User: What surface of the target does the binder cover?

Advisor: The target is a KilA-N domain-containing protein from Pyxidicoccus fallax. The binder, mainly through its second helix, covers a charged helical stretch, an adjoining hydrophobic patch and a proline-rich loop. Structures and effects on binding are all computed here, not measured.

User: The target sequence is: MWVSPAFNLKVIRAFDAMTTGATVAAVREAVAERFLSSGLSPWVKRFPDPFYAGIFRLKAWPWDGPATPRPGVIAHYTNDIVYERLAPGLLRHLQARNPIDANGNRLARHHQHLSTDVGHPALAEHLRDVIRLMQKCTTWEQFMHLLDFLHPRQGNNLMLPIIDDLLPPPQFTR

The starting 63-residue minibinder is: SINLDDMTLAEQIELLEMMMPELRRKKKKAEEDGDEEEYYKAYEKFSNVRFVYGIALYEFKNQ

Here is the predicted structure of the unmutated complex.
Amino acid sequence: MWVSPAFNLKVIRAFDAMTTGATVAAVREAVAERFLSSGLSPWVKRFPDPFYAGIFRLKAWPWDGPATPRPGVIAHYTNDIVYERLAPGLLRHLQARNPIDANGNRLARHHQHLSTDVGHPALAEHLRDVIRLMQKCTTWEQFMHLLDFLHPRQGNNLMLPIIDDLLPPPQFTR
Amino acid sequence: SINLDDMTLAEQIELLEMMMPELRRKKKKAEEDGDEEEYYKAYEKFSNVRFVYGIALYEFKNQ
């Protein structure tokens, strides 16, 4: 049983001690709302090249630098490795806000729907962790086992940073 | 500086758990003081400690 006492107690209170009938779904919605923005952020490259290079290496696919064409399955891995694990229910909300058309195209990237104060910093820190995990691993199976422990699907990560840890860097002089 | 290689995994976990609140405090103080260099220094240390802590927990569970 590997949870911080403070985090475990908050989760227990949210799910087990509710007296008014508030549901797990309501708690998940409240958490997801902190990650989402009402409008689109500008498109900026949020997924650094080492993220894709790591996937290619662990999949034993040829990597010829950042211009290497990406197979369509990369979108599936991005959803599974990142958006399924960032916060409870977040991928479902992103898919609703950013639907695909009949050709599999979206009007925006998922990260453009993330909030500036929580969503983008959380994405950046998660990607940093993922890249470091991939670098420590020699096989895809090893990587996925470690990732499932540290960043489980549905945002049930027992080591989730407190929101204060996710806040964007302050503006220092300007 | 502390050499983690001389510590048991359980001792490493305890040390890392003590370090994280202190690094949060340093980061917050640097922000309040407007000290950009100290802020990024504390943030980078905190991020690294949290990552190492996660790995240590994984290894401890899978002993």

The first round is Y39F+F51V. Binder Y39 rests on target P169, P170 and F172, and binder F51 on D129, R132, L133 and K136. What happens?

Advisor: The variant scores far below the start and has no reliable placement. Valine may leave a gap, but the lost hydroxyl at 39 could also matter.

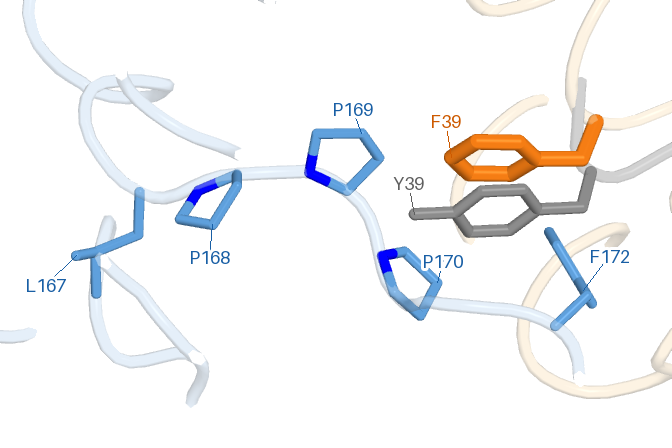
Binder Y39F near target P169, P170 and F172, with the old side chain gray, the new one orange and target residues blue. Dashes in these pictures mark polar contacts in a single prediction; the discussion ignores those that don't recur across predictions.

User: And F46W+G54K? In the binder's second helix, F46 contacts target D165, while G54 grazes F149 and L150.

Advisor: It ranks far lower, with no dependable pose. Both substitutions add bulk, so either might crowd the interface.

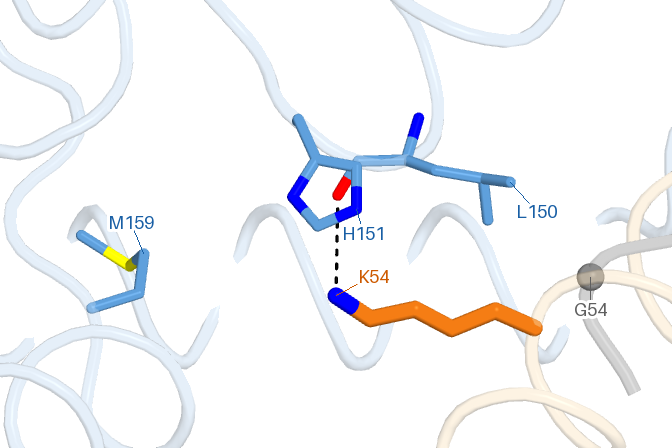
G54K beside target L150, H151 and M159.

User: What about F51Y alone, at the ring lying against target R132 and L133?

Advisor: That is expected to hurt badly. The model cannot place the binder confidently, perhaps because the added hydroxyl extends the rigid ring beyond the available space.

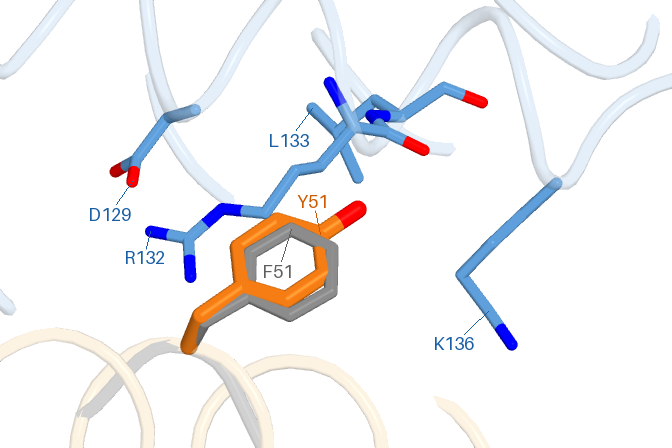
F51Y overlaid on the earlier pose, near target D129, R132, L133 and K136.

User: Binder I55 sits against target K136 and L146. How does I55Q do?

Advisor: It is far inferior by the score, and its position is uncertain. A polar amide probably covers L146 less well than isoleucine does.

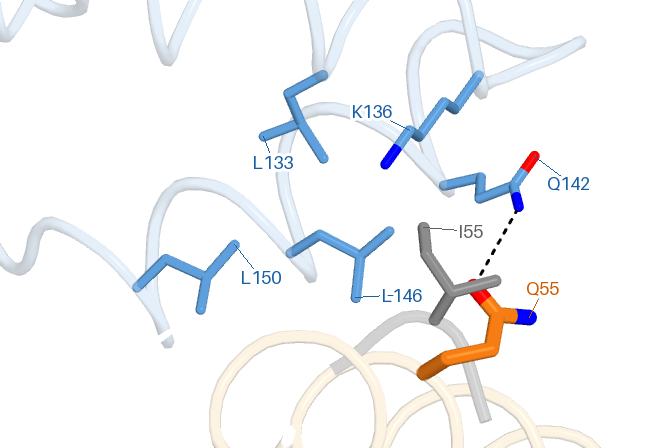
I55Q among target L133, K136 and L146.

User: Next is E31W+Y58Q. E31, in the binder's first helix, touches target P170. Y58 hydrogen-bonds to H145 and lies against it, L146 and F149.

Advisor: The pair scores far below the start, without a trustworthy pose. Losing the ring over the hydrophobic patch is a plausible cause, though tryptophan may contribute.

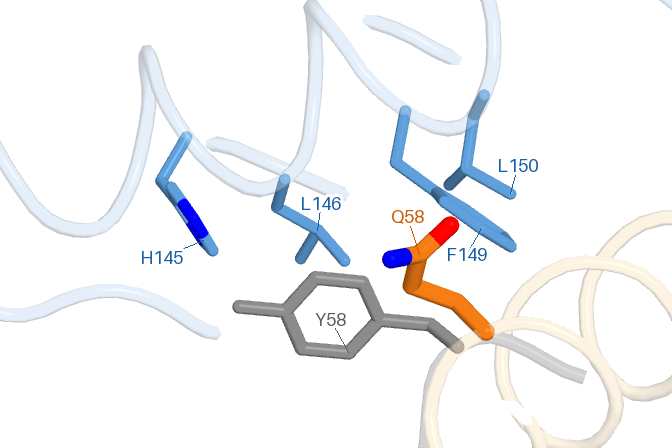
Y58Q overlaid on the earlier pose, near target H145, L146 and F149.

User: Binder S47 hydrogen-bonds to target E125 and R128. What does S47T do?

Advisor: It ranks much lower, and no clear binding mode emerges. Threonine keeps the hydroxyl, so its extra methyl group may be the difficulty, crowding the site or straining the helix.

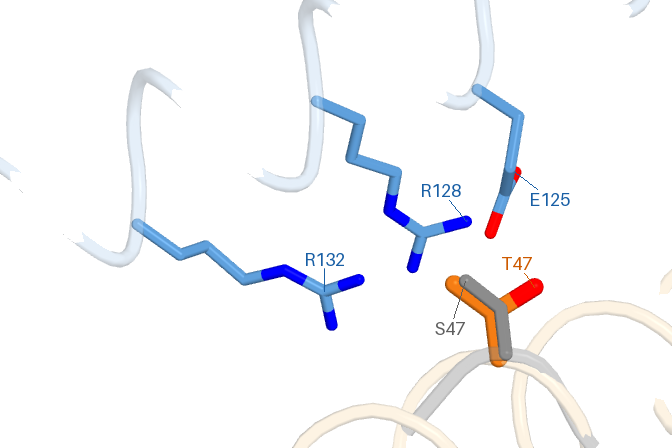
S47T overlaid on the earlier pose, near target E125, R128 and R132.

User: And R50Y? Binder R50 forms salt bridges with target E125 and D129, but is also near the like-charged R132.

Advisor: It is expected to hurt greatly, leaving the pose unresolved. Losing the salt bridges presumably outweighs any relief from repulsion.

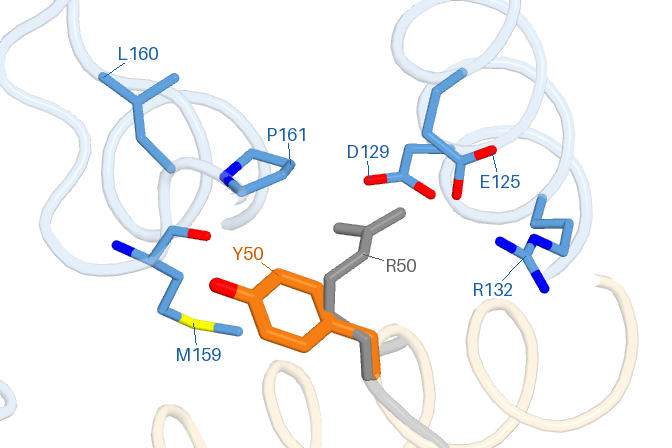
R50Y overlaid on the earlier pose, near target E125, D129 and R132.

User: What of E44F+F51Y? Binder E44 pairs with target R128, and F51 contacts the stretch from D129 to K136.

Advisor: This scores far below the start, with no credible placement. F51Y does that alone, so the cost of removing the E44 charge cannot be separated out.

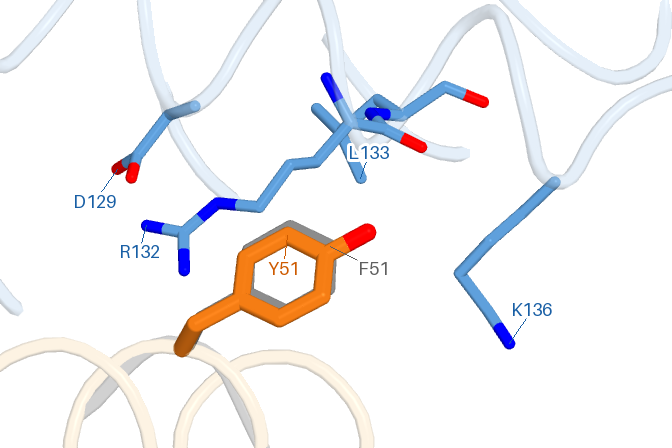
F51Y overlaid on the earlier pose, beside target R132, L133 and K136.

User: Then A30W+S47E. Binder A30 only brushes target F172, and S47 bonds to E125 and R128.

Advisor: It is much inferior by the score, and the pose is unreliable. Glutamate may be too large or be repelled by target E125 and D129, but the tryptophan is not tested separately.

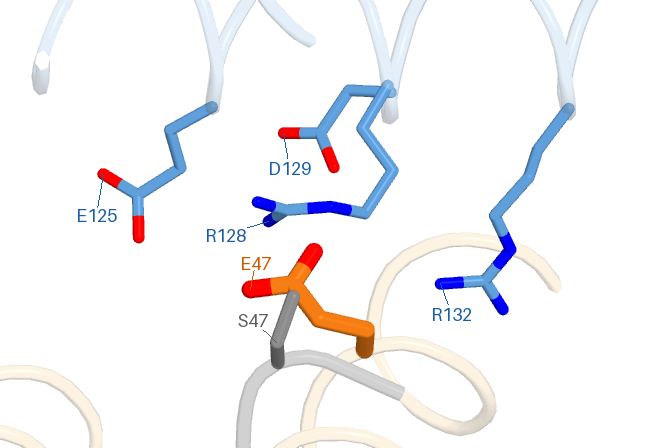
S47E near target E125, R128, D129 and R132.

User: How about V52N? Binder V52, in the second helix, has no consistent contact with the target.

Advisor: It ranks higher than the start and becomes the current lead. N52 makes no lasting contact either, so the contacts do not explain the gain.

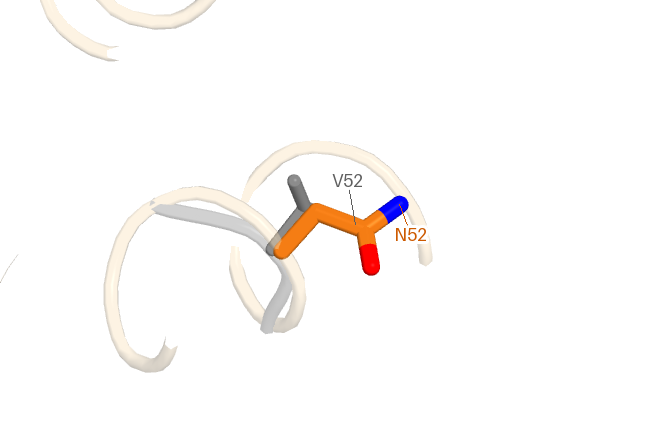
V52N, with no target residue near enough to draw.

User: On that background comes E31K+Y43Q. Binder E31 touches target P170, and Y43 hydrogen-bonds to E125.

Advisor: The pair scores above the current lead and is carried forward. K31 forms a salt bridge with target D164, hydrogen-bonds to the L167 backbone and touches P169, while Q43 just skims D165. Binder Y39 gains contacts with P168 and the L167 backbone. A positive charge plausibly suits this acidic part of the loop, though neither substitution is isolated.

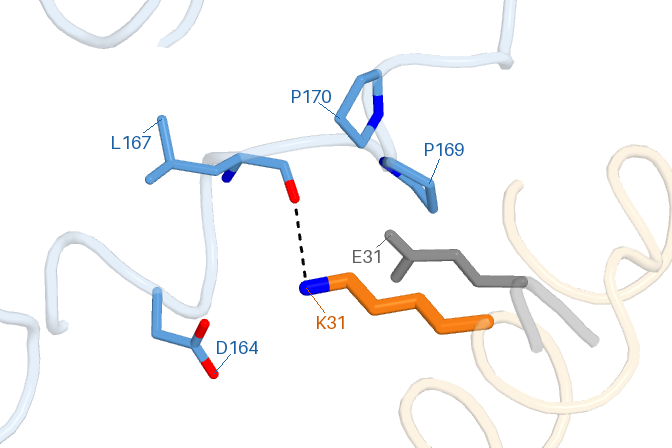
E31K near target D164, L167, P169 and P170.

User: Binder N48 now hydrogen-bonds to target R132. What does N48D bring?

Advisor: It ranks lower than the current lead. D48 gains salt bridges with target R128 and R132, but binder K27 and Y39 lose hydrogen bonds to the loop backbone, and K31 slides from P169 to P170. The new charge pairs may come at the expense of the fit along the loop.

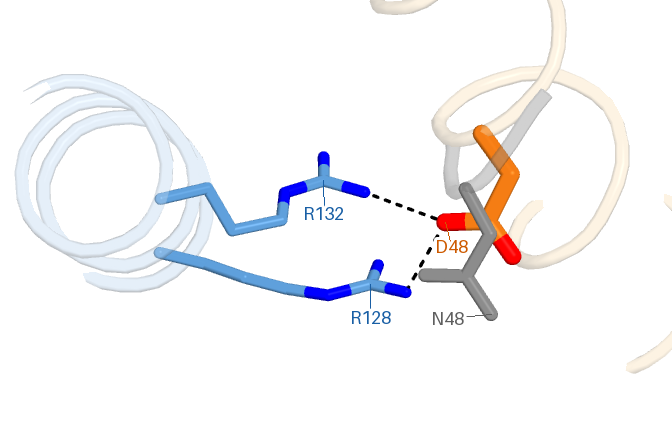
N48D beside target R128 and R132.

User: And N48R+R50D? Binder N48 bonds to target R132, and R50 pairs with D129.

Advisor: Together they are expected to hurt severely, and the binder has no settled position. Each puts a charge near a like one on the target, so repulsion is a likely reason.

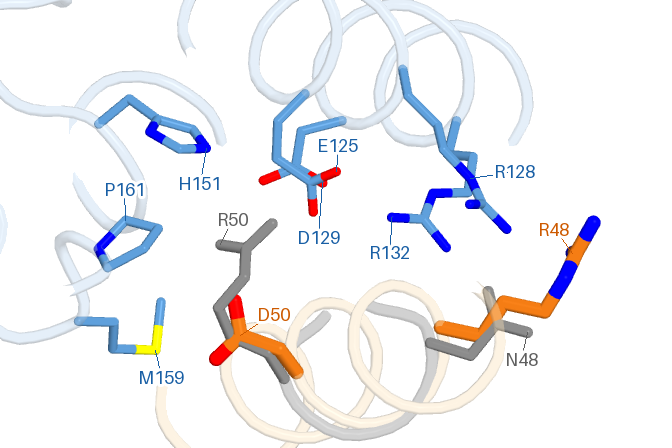
N48R+R50D overlaid on the earlier pose, near target E125, R128, D129 and R132.

User: Next is F51Q+G54A. Binder F51 lies against target D129, R132, L133 and K136, while G54 hardly reaches F149, L150 and M159.

Advisor: This is superior by the score and becomes the current lead. The pose shifts: Q51 stays against R132, L133 and K136 and hydrogen-bonds to K136 and the D129 backbone, while A54 nestles against F149 and L150. Binder K31 and Y39 pick up P170, although K27 and Y39 lose their bonds to the loop backbone. Glutamine seems to suit this partly polar site, and alanine may fill a small gap and steady the helix, but the credit cannot be divided.

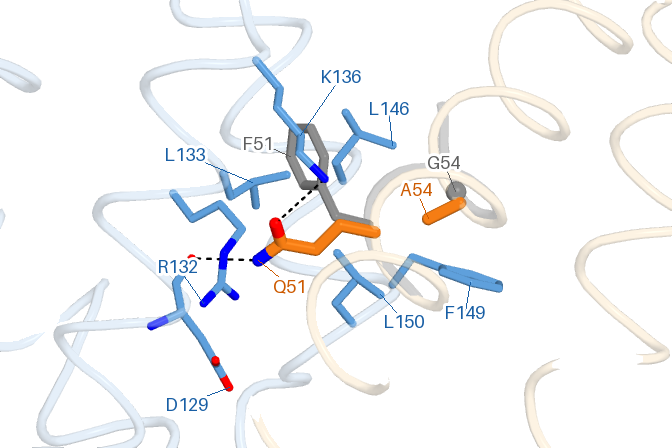
F51Q+G54A near target R132, K136, F149 and L150, with the old binder overlaid on the new pose.

User: What about N48H+R50Y? In this pose, binder N48 touches target R132 and hydrogen-bonds to K136. R50 rests on L150 and bonds to its backbone.

Advisor: It scores far below the current lead, with no convincing pose. Rings may reproduce those hydrogen bonds poorly, and R50Y also fares badly alone in the starting design.

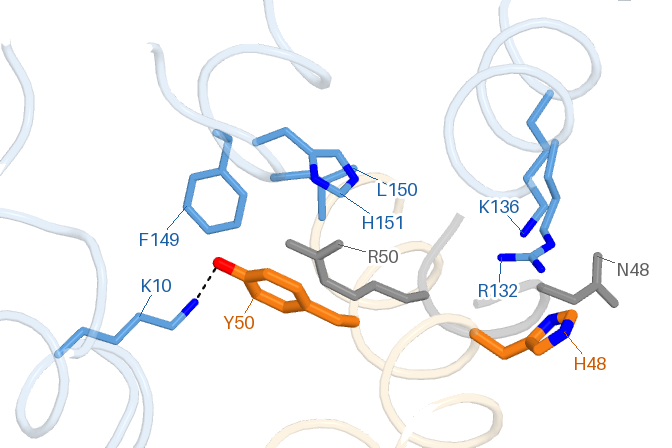
N48H+R50Y near target R132, K136, F149 and L150.

User: Q43Y+Q51F restores two starting residues. Binder Q43 now touches and hydrogen-bonds to target E125, and Q51 bonds to K136 and the D129 backbone.

Advisor: It ranks far lower. Y43 only grazes E125, and F51 contacts R132, L133, K136 and L150 without glutamine's hydrogen bonds. Binder E44 loses its salt bridge to R132, and S47 its bonds to D129 and R132. Disruption of this polar network probably outweighs the few contacts gained elsewhere.

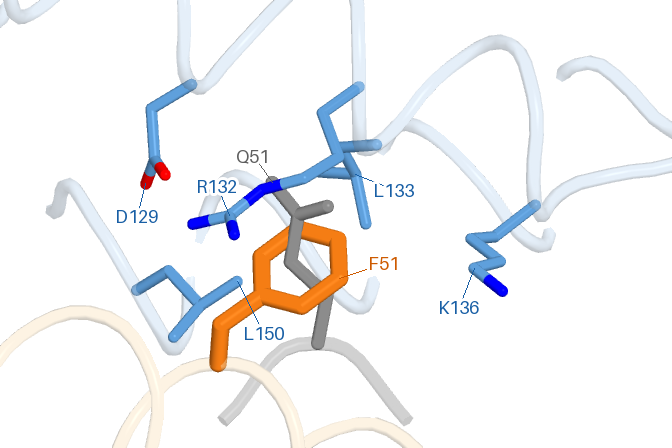
Q51F among target R132, L133, K136 and L150.

User: And N48G+R50Y, where binder N48 meets target R132 and K136, and R50 holds the L150 backbone?

Advisor: It is far inferior by the score. G48 scarcely reaches R132 and K136, and Y50 lies on F149 and L150 without the backbone bond. Binder Y40 loses its contact with F172, and Q51 no longer rests against K136. The lost hydrogen bonds may be responsible, and glycine could also loosen the helix.

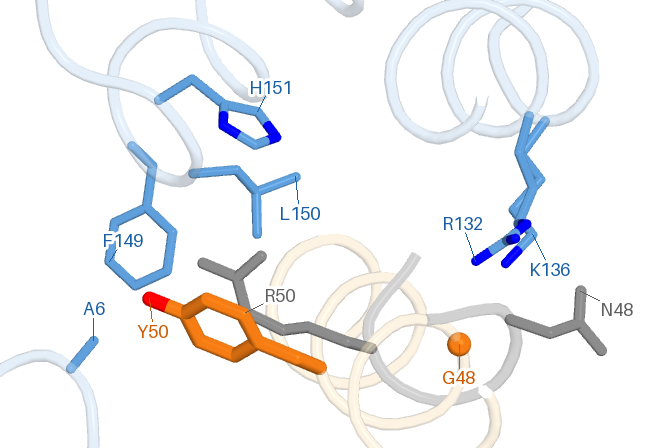
N48G+R50Y near target R132, K136, F149 and L150.

User: How does Q43K+Q51F do? Binder Q43 bonds to target E125, and Q51 to K136 and the D129 backbone.

Advisor: It scores about level with the current lead, which stays. K43 forms a salt bridge with E125, and F51 touches R132, L133, K136 and L150. Binder K31 regains D164 and the L167 backbone, while contacts with P169 and P170 are lost. This differs from Q43Y+Q51F only at 43, so lysine is clearly favored over tyrosine there, probably because it engages E125.

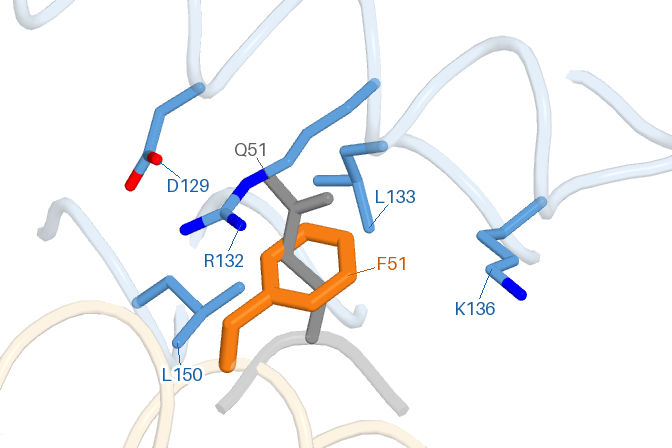
Q51F near target D129, R132, L133 and K136.

User: Which design comes out best overall?

Advisor: The one carrying E31K+Y43Q+F51Q+V52N+G54A, which ranks far higher than the start and has a confidently predicted interface.

Its sequence is: SINLDDMTLAEQIELLEMMMPELRRKKKKAKEDGDEEEYYKAQEKFSNVRQNYAIALYEFKNQ

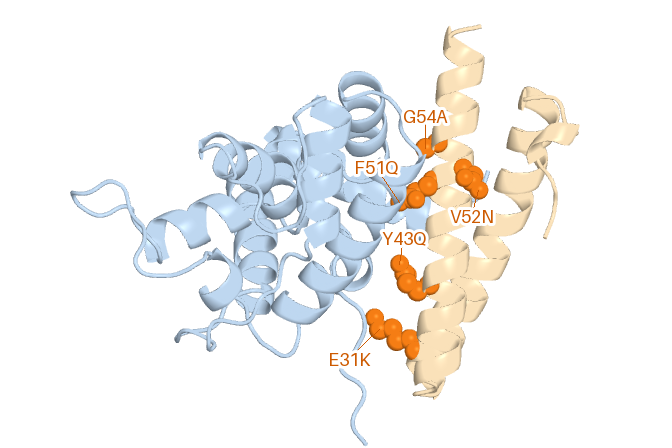
The whole final complex, with the target pale blue, the binder pale orange and side chains that differ from the start as orange spheres.

User: So what does this target want from a binder?

Advisor: Along the charged helix, the predictions favor a polar network. Binder Q43, or lysine, meets target E125; E44 pairs with R128 and R132; and a small S47 bonds to D129 and R132. The amides N48, Q51 and N52 all hydrogen-bond to K136 in the final pose, though phenylalanine at 51 is tolerated alongside K43.

At the hydrophobic patch around target L146, F149 and L150, they favor a small A54, nonpolar I55 and L57, and aromatic Y58, with R50 reaching the L150 backbone. At the loop, binder K31, Y39 and Y40 cover P169, P170 and F172, and E36 pairs with R174.

Single substitutions argue against threonine at 47, aspartate at 48, tyrosine at 50 or 51, and glutamine at 55, and tyrosine at 43 fares poorly in the later design. Paired substitutions suggest, less firmly, avoiding bulk at 54 and like charges facing the target helix. An extra salt bridge does not by itself guarantee better predicted binding.